The target is a bacterial thioredoxin family protein: MDNKLKISTLEELEIILSSQKAVLLYFSTTSCNVGEALEPKIIALINSSFPKISFYSIDINFSPDIAAKFSAFVEPTILVFFEGKETIRKSRNISVFELQETIQRLYNLIFE

The starting binder is a nanobody, numbered sequentially along its chain: QVQLVESGGGLAKPGGSLRLSCVATGTLGRVVNMGWYRQAPGKDRELVAEIYSRGLIRYADSVKGRFTISRDDAKNAVYLQMSDLKSEDTAVYYCNIFTLRDLGPTRQIVDYWGQGTRVTVSS

Co-folded model of the target and the binder:
């Protein structure tokens, strides 16, 4: 499941952002211990509380053109798109609780 | 600049009623939701009631059946009708309006808070 959720090209990403109402992009590298520890918590949050948000992982080193397009070189970086627009941006010391609170009101607007 | 002006707080007896009002001055962006929060001495701020622009309404369990939230979009106003007041309802009540500002490819969240209105319920 997690391996099928990786995005490597701008073409794939543009299709996803244009076709899906809510998308979370997780930017990291395999060399970032903080990013590796946080990612499972974000996946669990999405699956349990926000099942209509699509999760995608992006490796900054493998896809530097995607990181450049979104200025997402700080790891970890989380971008949440609603209706194709970047609406939430969190980097470095990301609180899962604060992220959940911010997502919840936008999620309720769109899906409830 | 947007400012939230709260009114309607004060002293009430148990079983009594108060109506809180919050009016936004200035121009709001796209409103996501409006709500009321409260903070009692020594406690964290908690949600009391919220109303989404699409009409979804949510209440804290402790106030269900006693409090009613409503809005007036023409006045950029949100109200809280508080009935059957209890001493546990004593707190400072804060109005919140959560908005979005469209910036082209991105959106900015703009979250407005009032200064608070005190509600005291005592015999």
């Amino acid at each position: 499941m997690d391996n099928k959720l990786k995005i490597s090209t701008l073409e794939e990403l543009e299709i996803i952002l244009s076709s899906q109402k809510a998308v979370l992009l997780y930017f990291s590298t395999t060399s970032c211990n903080v990013g590796e520890a946080l990612e499972p918590k974000i996946i669990a949050l999405i699956n349990s509380s926000f099942p209509k948000i699509s999760f995608y992982s992006i490796d900054i080193n493998f896809s530097p053109d995607i990181a450049a397009k979104f200025s997402a070189f700080v790891e970890p970086t989380i971008l949440v798109f609603f209706e194709g627009k970047e609406t939430i941006r969190k980097s470095r010391n990301i609180s899962v609780f604060e992220l959940q609170e911010t997502i919840q009101r936008l999620y309720n607007l769109i899906f409830e | 600049q947007v400012q939230l002006v709260e009114s309607g707080g004060g002293l009430a007896k148990p079983g009594g009623s108060l109506r809180l009002s919050c009016v936004a001055t200035g121009t709001l962006g796209r409103v996501v939701n409006m709500g009321w929060y409260r903070q009692a001495p020594g406690k964290d701020r908690e949600l009391v009631a919220e109303i989404y622009s699409r009409g979804l309404i949510r209440y804290a369990d402790s106030v269900k059946g006693r409090f009613t939230i409503s809005r007036d979009d023409a006045k950029n106003a949100v109200y809280l009708q508080m009935s059957d007041l209890k001493s546990e309802d004593t707190a400072v009540y804060y109005c919140n309006i959560f908005t979005l500002r469209d910036l082209g490819p991105t959106r900015q969240i703009v979250d407005y808070w009032g200064q608070g209105t005190r509600v005291t319920v005592s015999s």

All structures and binding outcomes are predictions from modelled complexes, not measurements.

The first candidate carries R54Q in CDR2, where R54 hydrogen-bonds to the backbone of target L109 and I110 and rests against L109. Summary for R54Q: a predicted improvement. Q54 keeps the packing and bonds instead to the backbone of target N108, so a shorter, neutral donor may fit this helix end better. The candidate becomes the parent sequence, the best design so far and the basis for further substitutions.

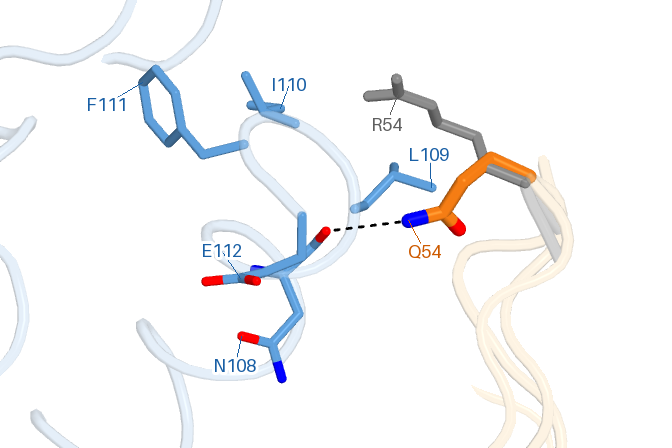
R54Q beside target N108 to E112, with the old side chain gray, the new one orange and target residues blue. Dashes in these pictures mark polar contacts in a single prediction; the description keeps to bonds found in a majority of the models.

N33K alters a CDR1 residue that only grazes target R105. With N33K, the nanobody is likely a far poorer binder than the parent sequence. The complex cannot be modelled with confidence, although repulsion between the lysine and target R105 is a plausible cause.

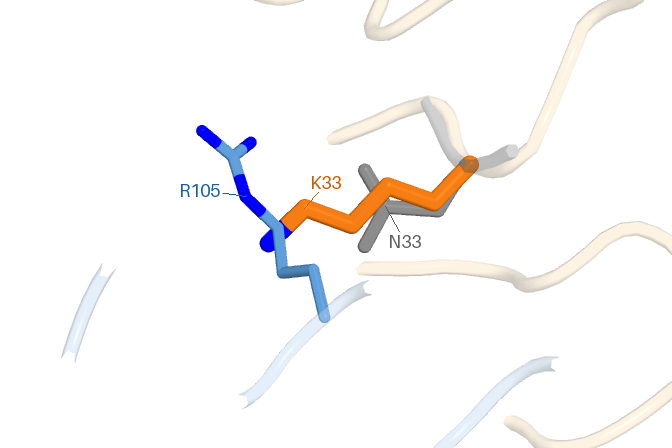
N33K laid onto the parent's pose, with target R105.

The next candidate combines Y52D, S53T and L100G. In CDR2, Y52 lies against target R105, N108 and L109 and hydrogen-bonds to N108, while S53 brushes L109. In CDR3, L100 packs against target L106. Under these substitutions, predicted binding is far worse, and no reliable pose emerges. Removing the ring and the leucine probably uncovers the helix's nonpolar face, but their effects cannot be separated.

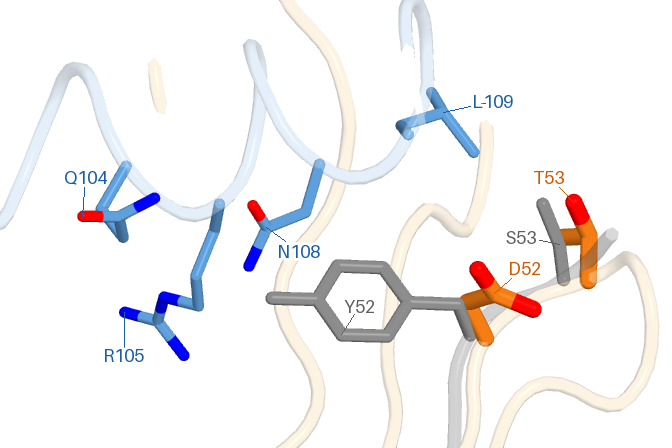
Y52D and S53T laid onto the parent's pose, with target Q104, R105, N108 and L109.

R30F, Q54L and F98D span all three CDRs. Binder R30 forms a salt bridge with target E83, Q54 engages target N108 and L109, and F98 sits on target R105 and L106. Summary for this set: a large predicted setback. The binder's placement is uncertain. A charge beside target L106 may be costly, as may the loss of the salt bridge or of the backbone bond made by Q54.

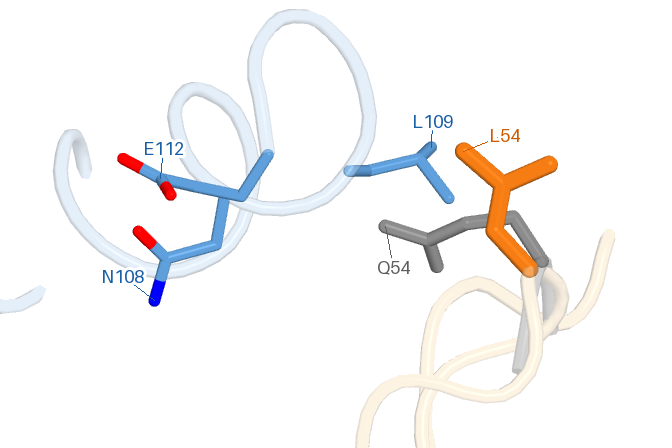
Q54L laid onto the parent's pose, with target N108, L109 and E112.

L56I, R58K and N96T come together. L56 and R58 in CDR2 make only marginal contact with target N108 and E112, and N96 in CDR3 hydrogen-bonds to target R105. This candidate is expected to bind less well than the parent sequence. I56 packs against target E112 and K58 forms a salt bridge with it, but T96 has no lasting contact, and binder D102 loses its salt bridge to target K85. The CDR3 losses appear to outweigh the CDR2 gains.

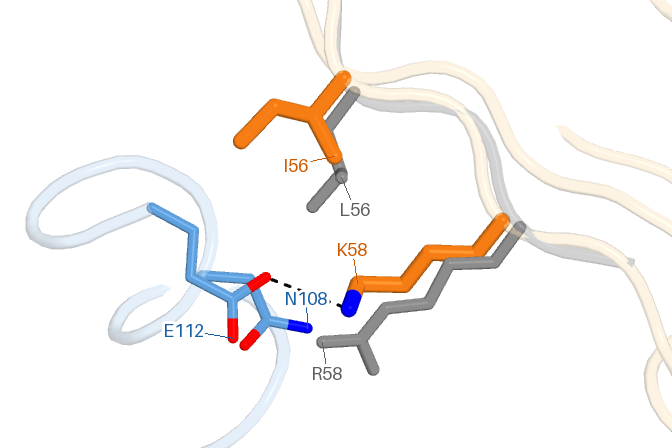
R58K and L56I with target N108 and E112.

D102F replaces the CDR3 aspartate that pairs with target K85. Under D102F, computed binding is far worse. F102 finds no stable partner, and the backbone hydrogen bond between binder P105 and target E86 also disappears. The salt bridge may therefore help hold the loop against the target's strand.

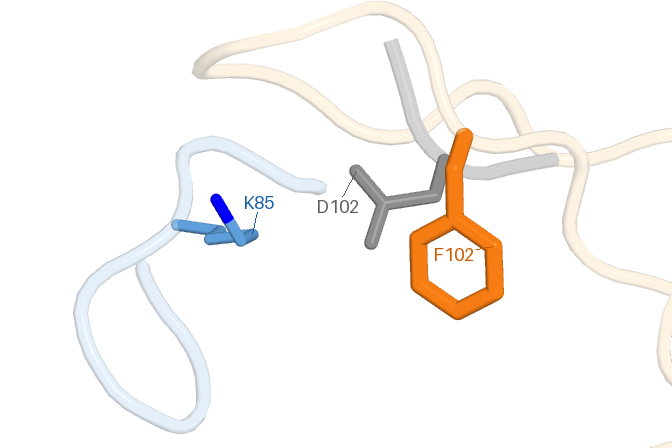
D102F with target K85.

F98Q, P105Q and R107K all fall in CDR3. F98 covers target R105 and L106, and P105 and R107 each bond backbone to backbone with target E86. R107 also lies along target E83, K85 and T87, forming a salt bridge with E83. Summary for the trio: a large predicted setback. With no dependable pose the cause stays open, though weaker packing on both helix and strand is plausible.

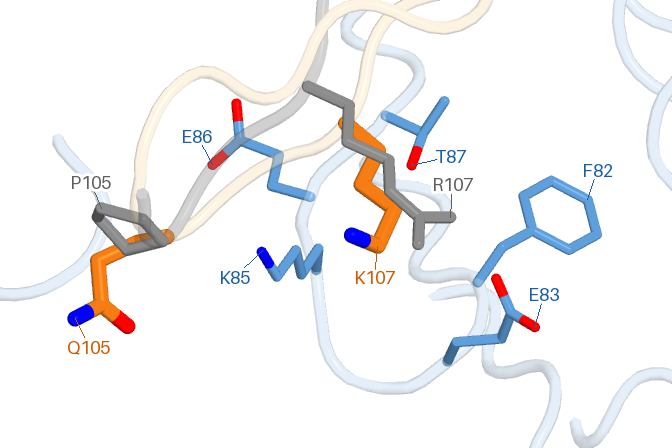
R107K and P105Q laid onto the parent's pose, with target F82, E83, K85, E86 and T87.

F98L, L100F and P105I change the two binder residues resting on target L106 and the proline bonded to target E86. The result is likely a poorer binder than the parent sequence. F100 reaches target L106 and L109, and binder V32 and I109 gain contact with L106. However, L98 retains only target R105, and I105 loses the backbone bond. The extra nonpolar contact seems not to repay these losses.

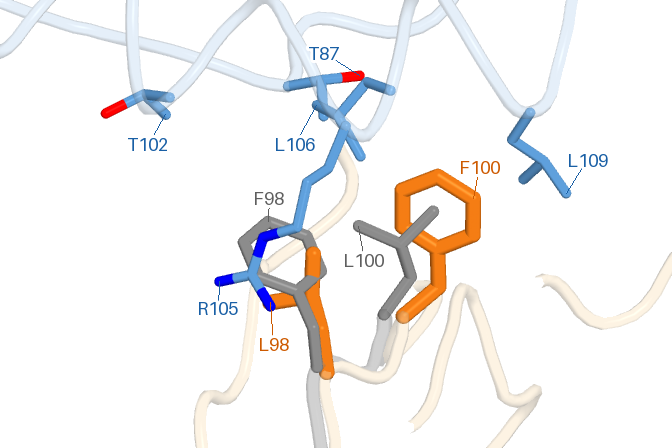
L100F and F98L with target T87, T102, R105, L106 and L109.

E50Y changes a CDR2 glutamate that lightly touches target R105. Under E50Y, modelled binding is far worse. Y50 remains equally peripheral, while binder Y52 gains a bond to the backbone of target R105 and L56 settles against target N108. These contacts do not explain the result, although losing a negative charge near R105 could contribute.

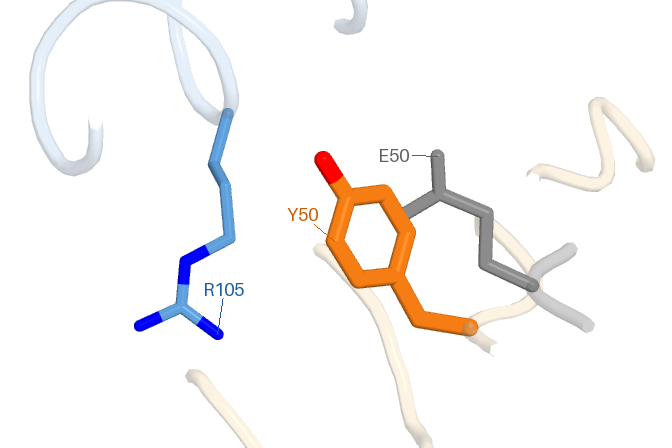
E50Y with target R105.

L100M, T106Y and D111Q alter CDR3 residues that respectively pack against target L106, lean on E86 and form a salt bridge with R105. Summary for this combination: a large predicted setback. Modelling yields no trustworthy arrangement, so added bulk by the strand, altered helix packing and the lost charge all remain possible causes.

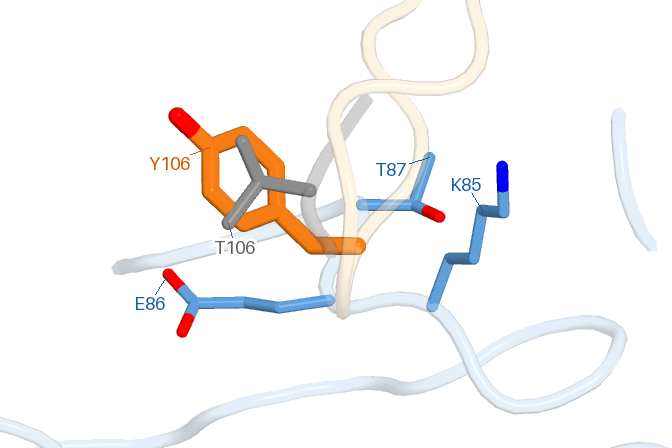
T106Y laid onto the parent's pose, with target K85, E86 and T87.

R107Y replaces the CDR3 arginine that pairs with target E83 and stretches across K85 and T87. With R107Y, the nanobody is predicted to bind far better than the parent sequence. Y107 hydrogen-bonds to target E83 and preserves both the packing on K85 and T87 and the backbone bond to E86. A rigid, neutral ring probably covers the strand well while removing a positive charge from beside target K85. This candidate becomes the parent sequence.

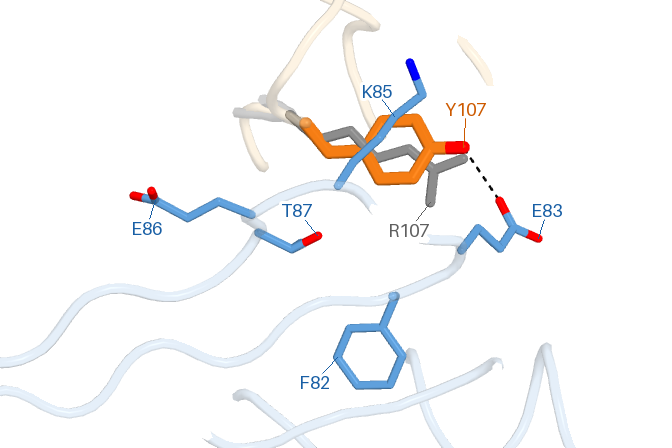
R107Y with target F82, E83, K85, E86 and T87.

E50S, I109F and D111N follow. Binder E50 skims target R105, binder I109 rests on target T87, and D111 forms a salt bridge with target R105. Under these substitutions, predicted binding is far worse. F109 spreads over target T87, I88, T102 and L106, N111 hydrogen-bonds to R105, and S50 has no persistent contact. Binder F98 loses target L106 and V32 loses target R105, suggesting that the new ring displaces existing packing. Removing two acids near R105 may also matter.

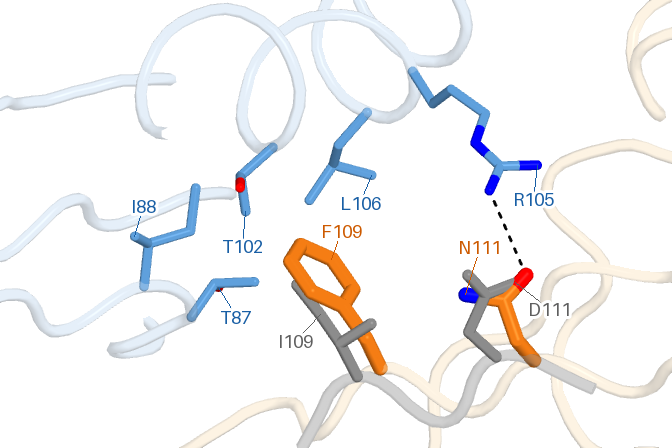
I109F and D111N with target T87, I88, T102, R105 and L106.

Another candidate carries N33S, Q54R and L56N. In the parent sequence, N33 now hydrogen-bonds to target R105, Q54 bonds to the backbone of target N108 and L109, and L56 brushes target N108 and E112. Summary for these substitutions: a large predicted setback. S33 keeps its bond, N56 stays marginal, and binder E50 gains a salt bridge to target R105. However, R54 makes no backbone bonds, binder Y52 slips off target L109, and V32 leaves R105. A looser hold on the helix end would agree with the earlier preference for Q54.

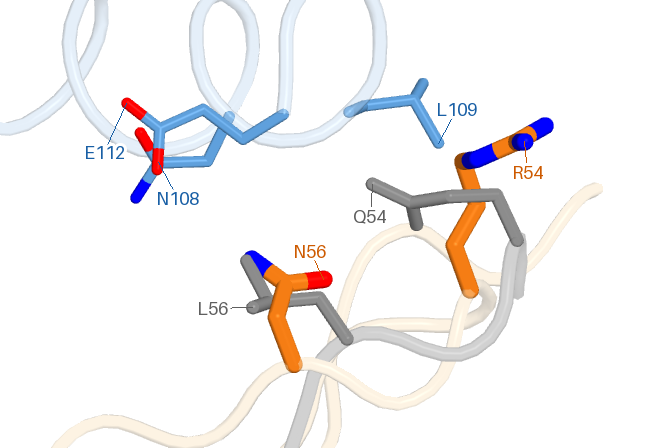
Q54R and L56N with target N108, L109 and E112.

P105S replaces the CDR3 proline whose backbone bonds to target E86. With P105S, predicted binding is on par with the parent sequence, which is retained. S105 makes the same bond, suggesting that this main-chain contact does not require the proline ring.

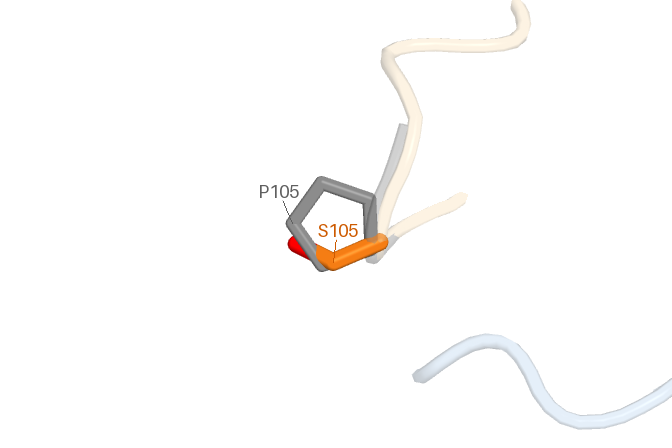
P105S, with no target residue close enough to be drawn.

L56S, R58H and I109T change two CDR2 residues at the fringe of target N108 and E112, along with the CDR3 isoleucine on target T87. Under these substitutions, computed binding is better. S56 and H58 both hydrogen-bond to target E112, whereas T109 only grazes target T87 and L106, and binder N33 loses its bond to R105. The new polar contacts may drive the gain, but no substitution is isolated. All three enter the parent sequence.

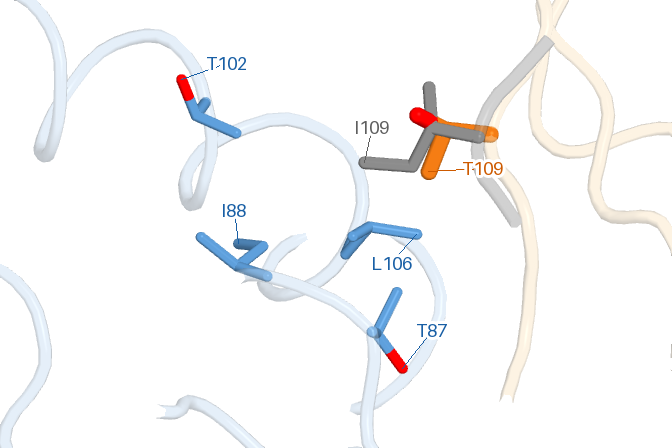
I109T with target T87, I88, T102 and L106.

T109P changes the binder threonine that now sits loosely by target T87 and L106. Summary for T109P: a neutral change in the prediction, and it is not kept. P109 packs against target T87 and binder V32 gains target L106, while D102 loses its packing against target K85. These shifts may cancel.

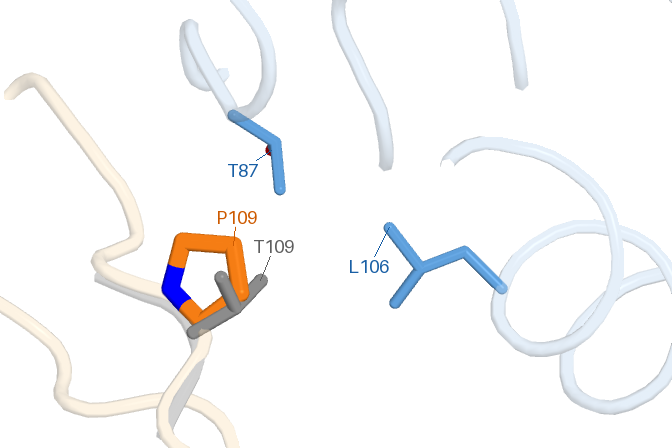
T109P with target T87 and L106.

D111N, this time alone, removes a binder charge paired with target R105. The candidate is likely on par with the parent sequence and is not adopted. N111 hydrogen-bonds to target R105, and binder N33 regains its own bond there. Neutral partners apparently suffice, which points toward E50S or I109F in the earlier setback, although the parent sequence has since changed.

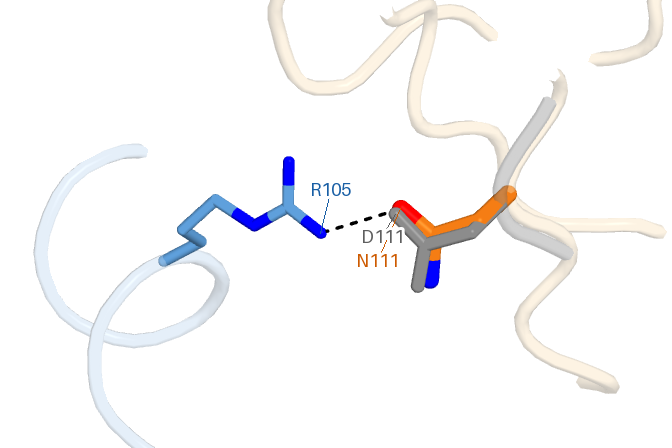
D111N with target R105.

I57T alters a CDR2 residue with no sustained target contact. Under I57T, predicted binding is essentially unaffected, and the parent sequence stands. Binder H58 gains packing against target N108, but T57 itself stays out of the interface, which probably explains the tolerance.

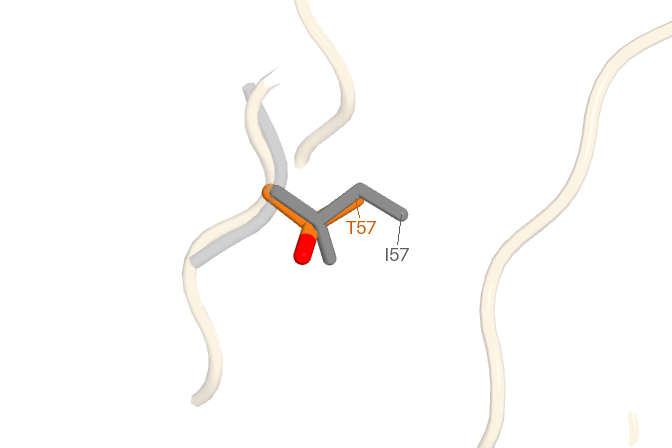
I57T, with no target residue close enough to be drawn.

Y52D, Q54F and H58N all lie in CDR2. Y52 covers target R105, N108 and L109, Q54 bonds to the backbone of target N108 and touches L109 and E112, and H58 bonds to target E112. Summary for this set: a large predicted setback. D52 brings a like charge close to target E112, F54 packs without hydrogen bonding, and neither N58 nor S56 bonds to E112. Binder T109 gains contact with target L106, but repulsion and the loss of the tyrosine and polar bonds probably dominate.

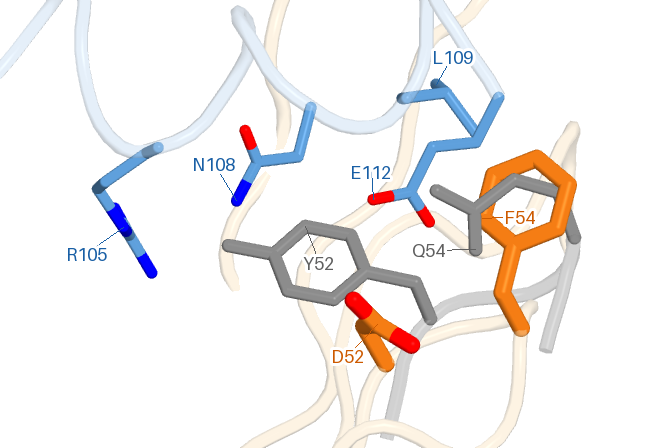
Q54F and Y52D with target R105, N108, L109 and E112.

The best design carries R54Q, L56S, R58H, R107Y and I109T. Its interface is modelled with confidence, and it is predicted to bind far better than the starting nanobody.

Its sequence is: QVQLVESGGGLAKPGGSLRLSCVATGTLGRVVNMGWYRQAPGKDRELVAEIYSQGSIHYADSVKGRFTISRDDAKNAVYLQMSDLKSEDTAVYYCNIFTLRDLGPTYQTVDYWGQGTRVTVSS

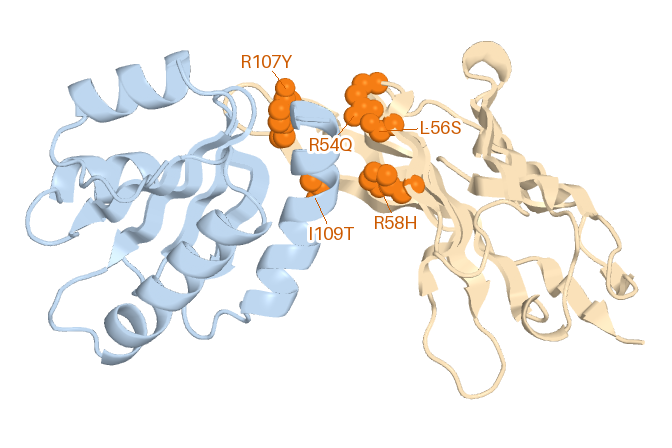
The final complex, with the target pale blue, the binder pale orange and side chains that differ from the start as orange spheres.

The predictions favor a binder that holds both the target's K85 to T87 strand and its R105 to I110 helix. Along the strand, binder positions 105 and 107 pair with the backbone of target E86, and proline or serine serves at 105. An acid at binder 102 complements target K85, while R30 pairs with target E83. The clearest single gain comes from tyrosine at binder 107, which combines flat packing with a hydrogen bond to E83.

On the helix, the favored designs keep aromatic Y52 and F98 and nonpolar V32 and L100 over target R105, L106 and L109, although none of these binder positions is varied alone. Binder E50, N96 and D111 give target R105 acidic or polar surroundings, with asparagine tolerated at 111. At the helix end, glutamine is preferred to arginine at binder 54, and S56 and H58, introduced together with T109, supply hydrogen bonds to target E112.

The predictions disfavor lysine at binder 33 and the aromatic replacements tried for the acids at 50 and 102. Less directly, the combined substitutions argue against acids at binder 52 or 98 and a bulky ring at 109. Added contact brings no predicted gain in candidates that loosen the packing of Y52 or F98 or the backbone pairing of CDR3.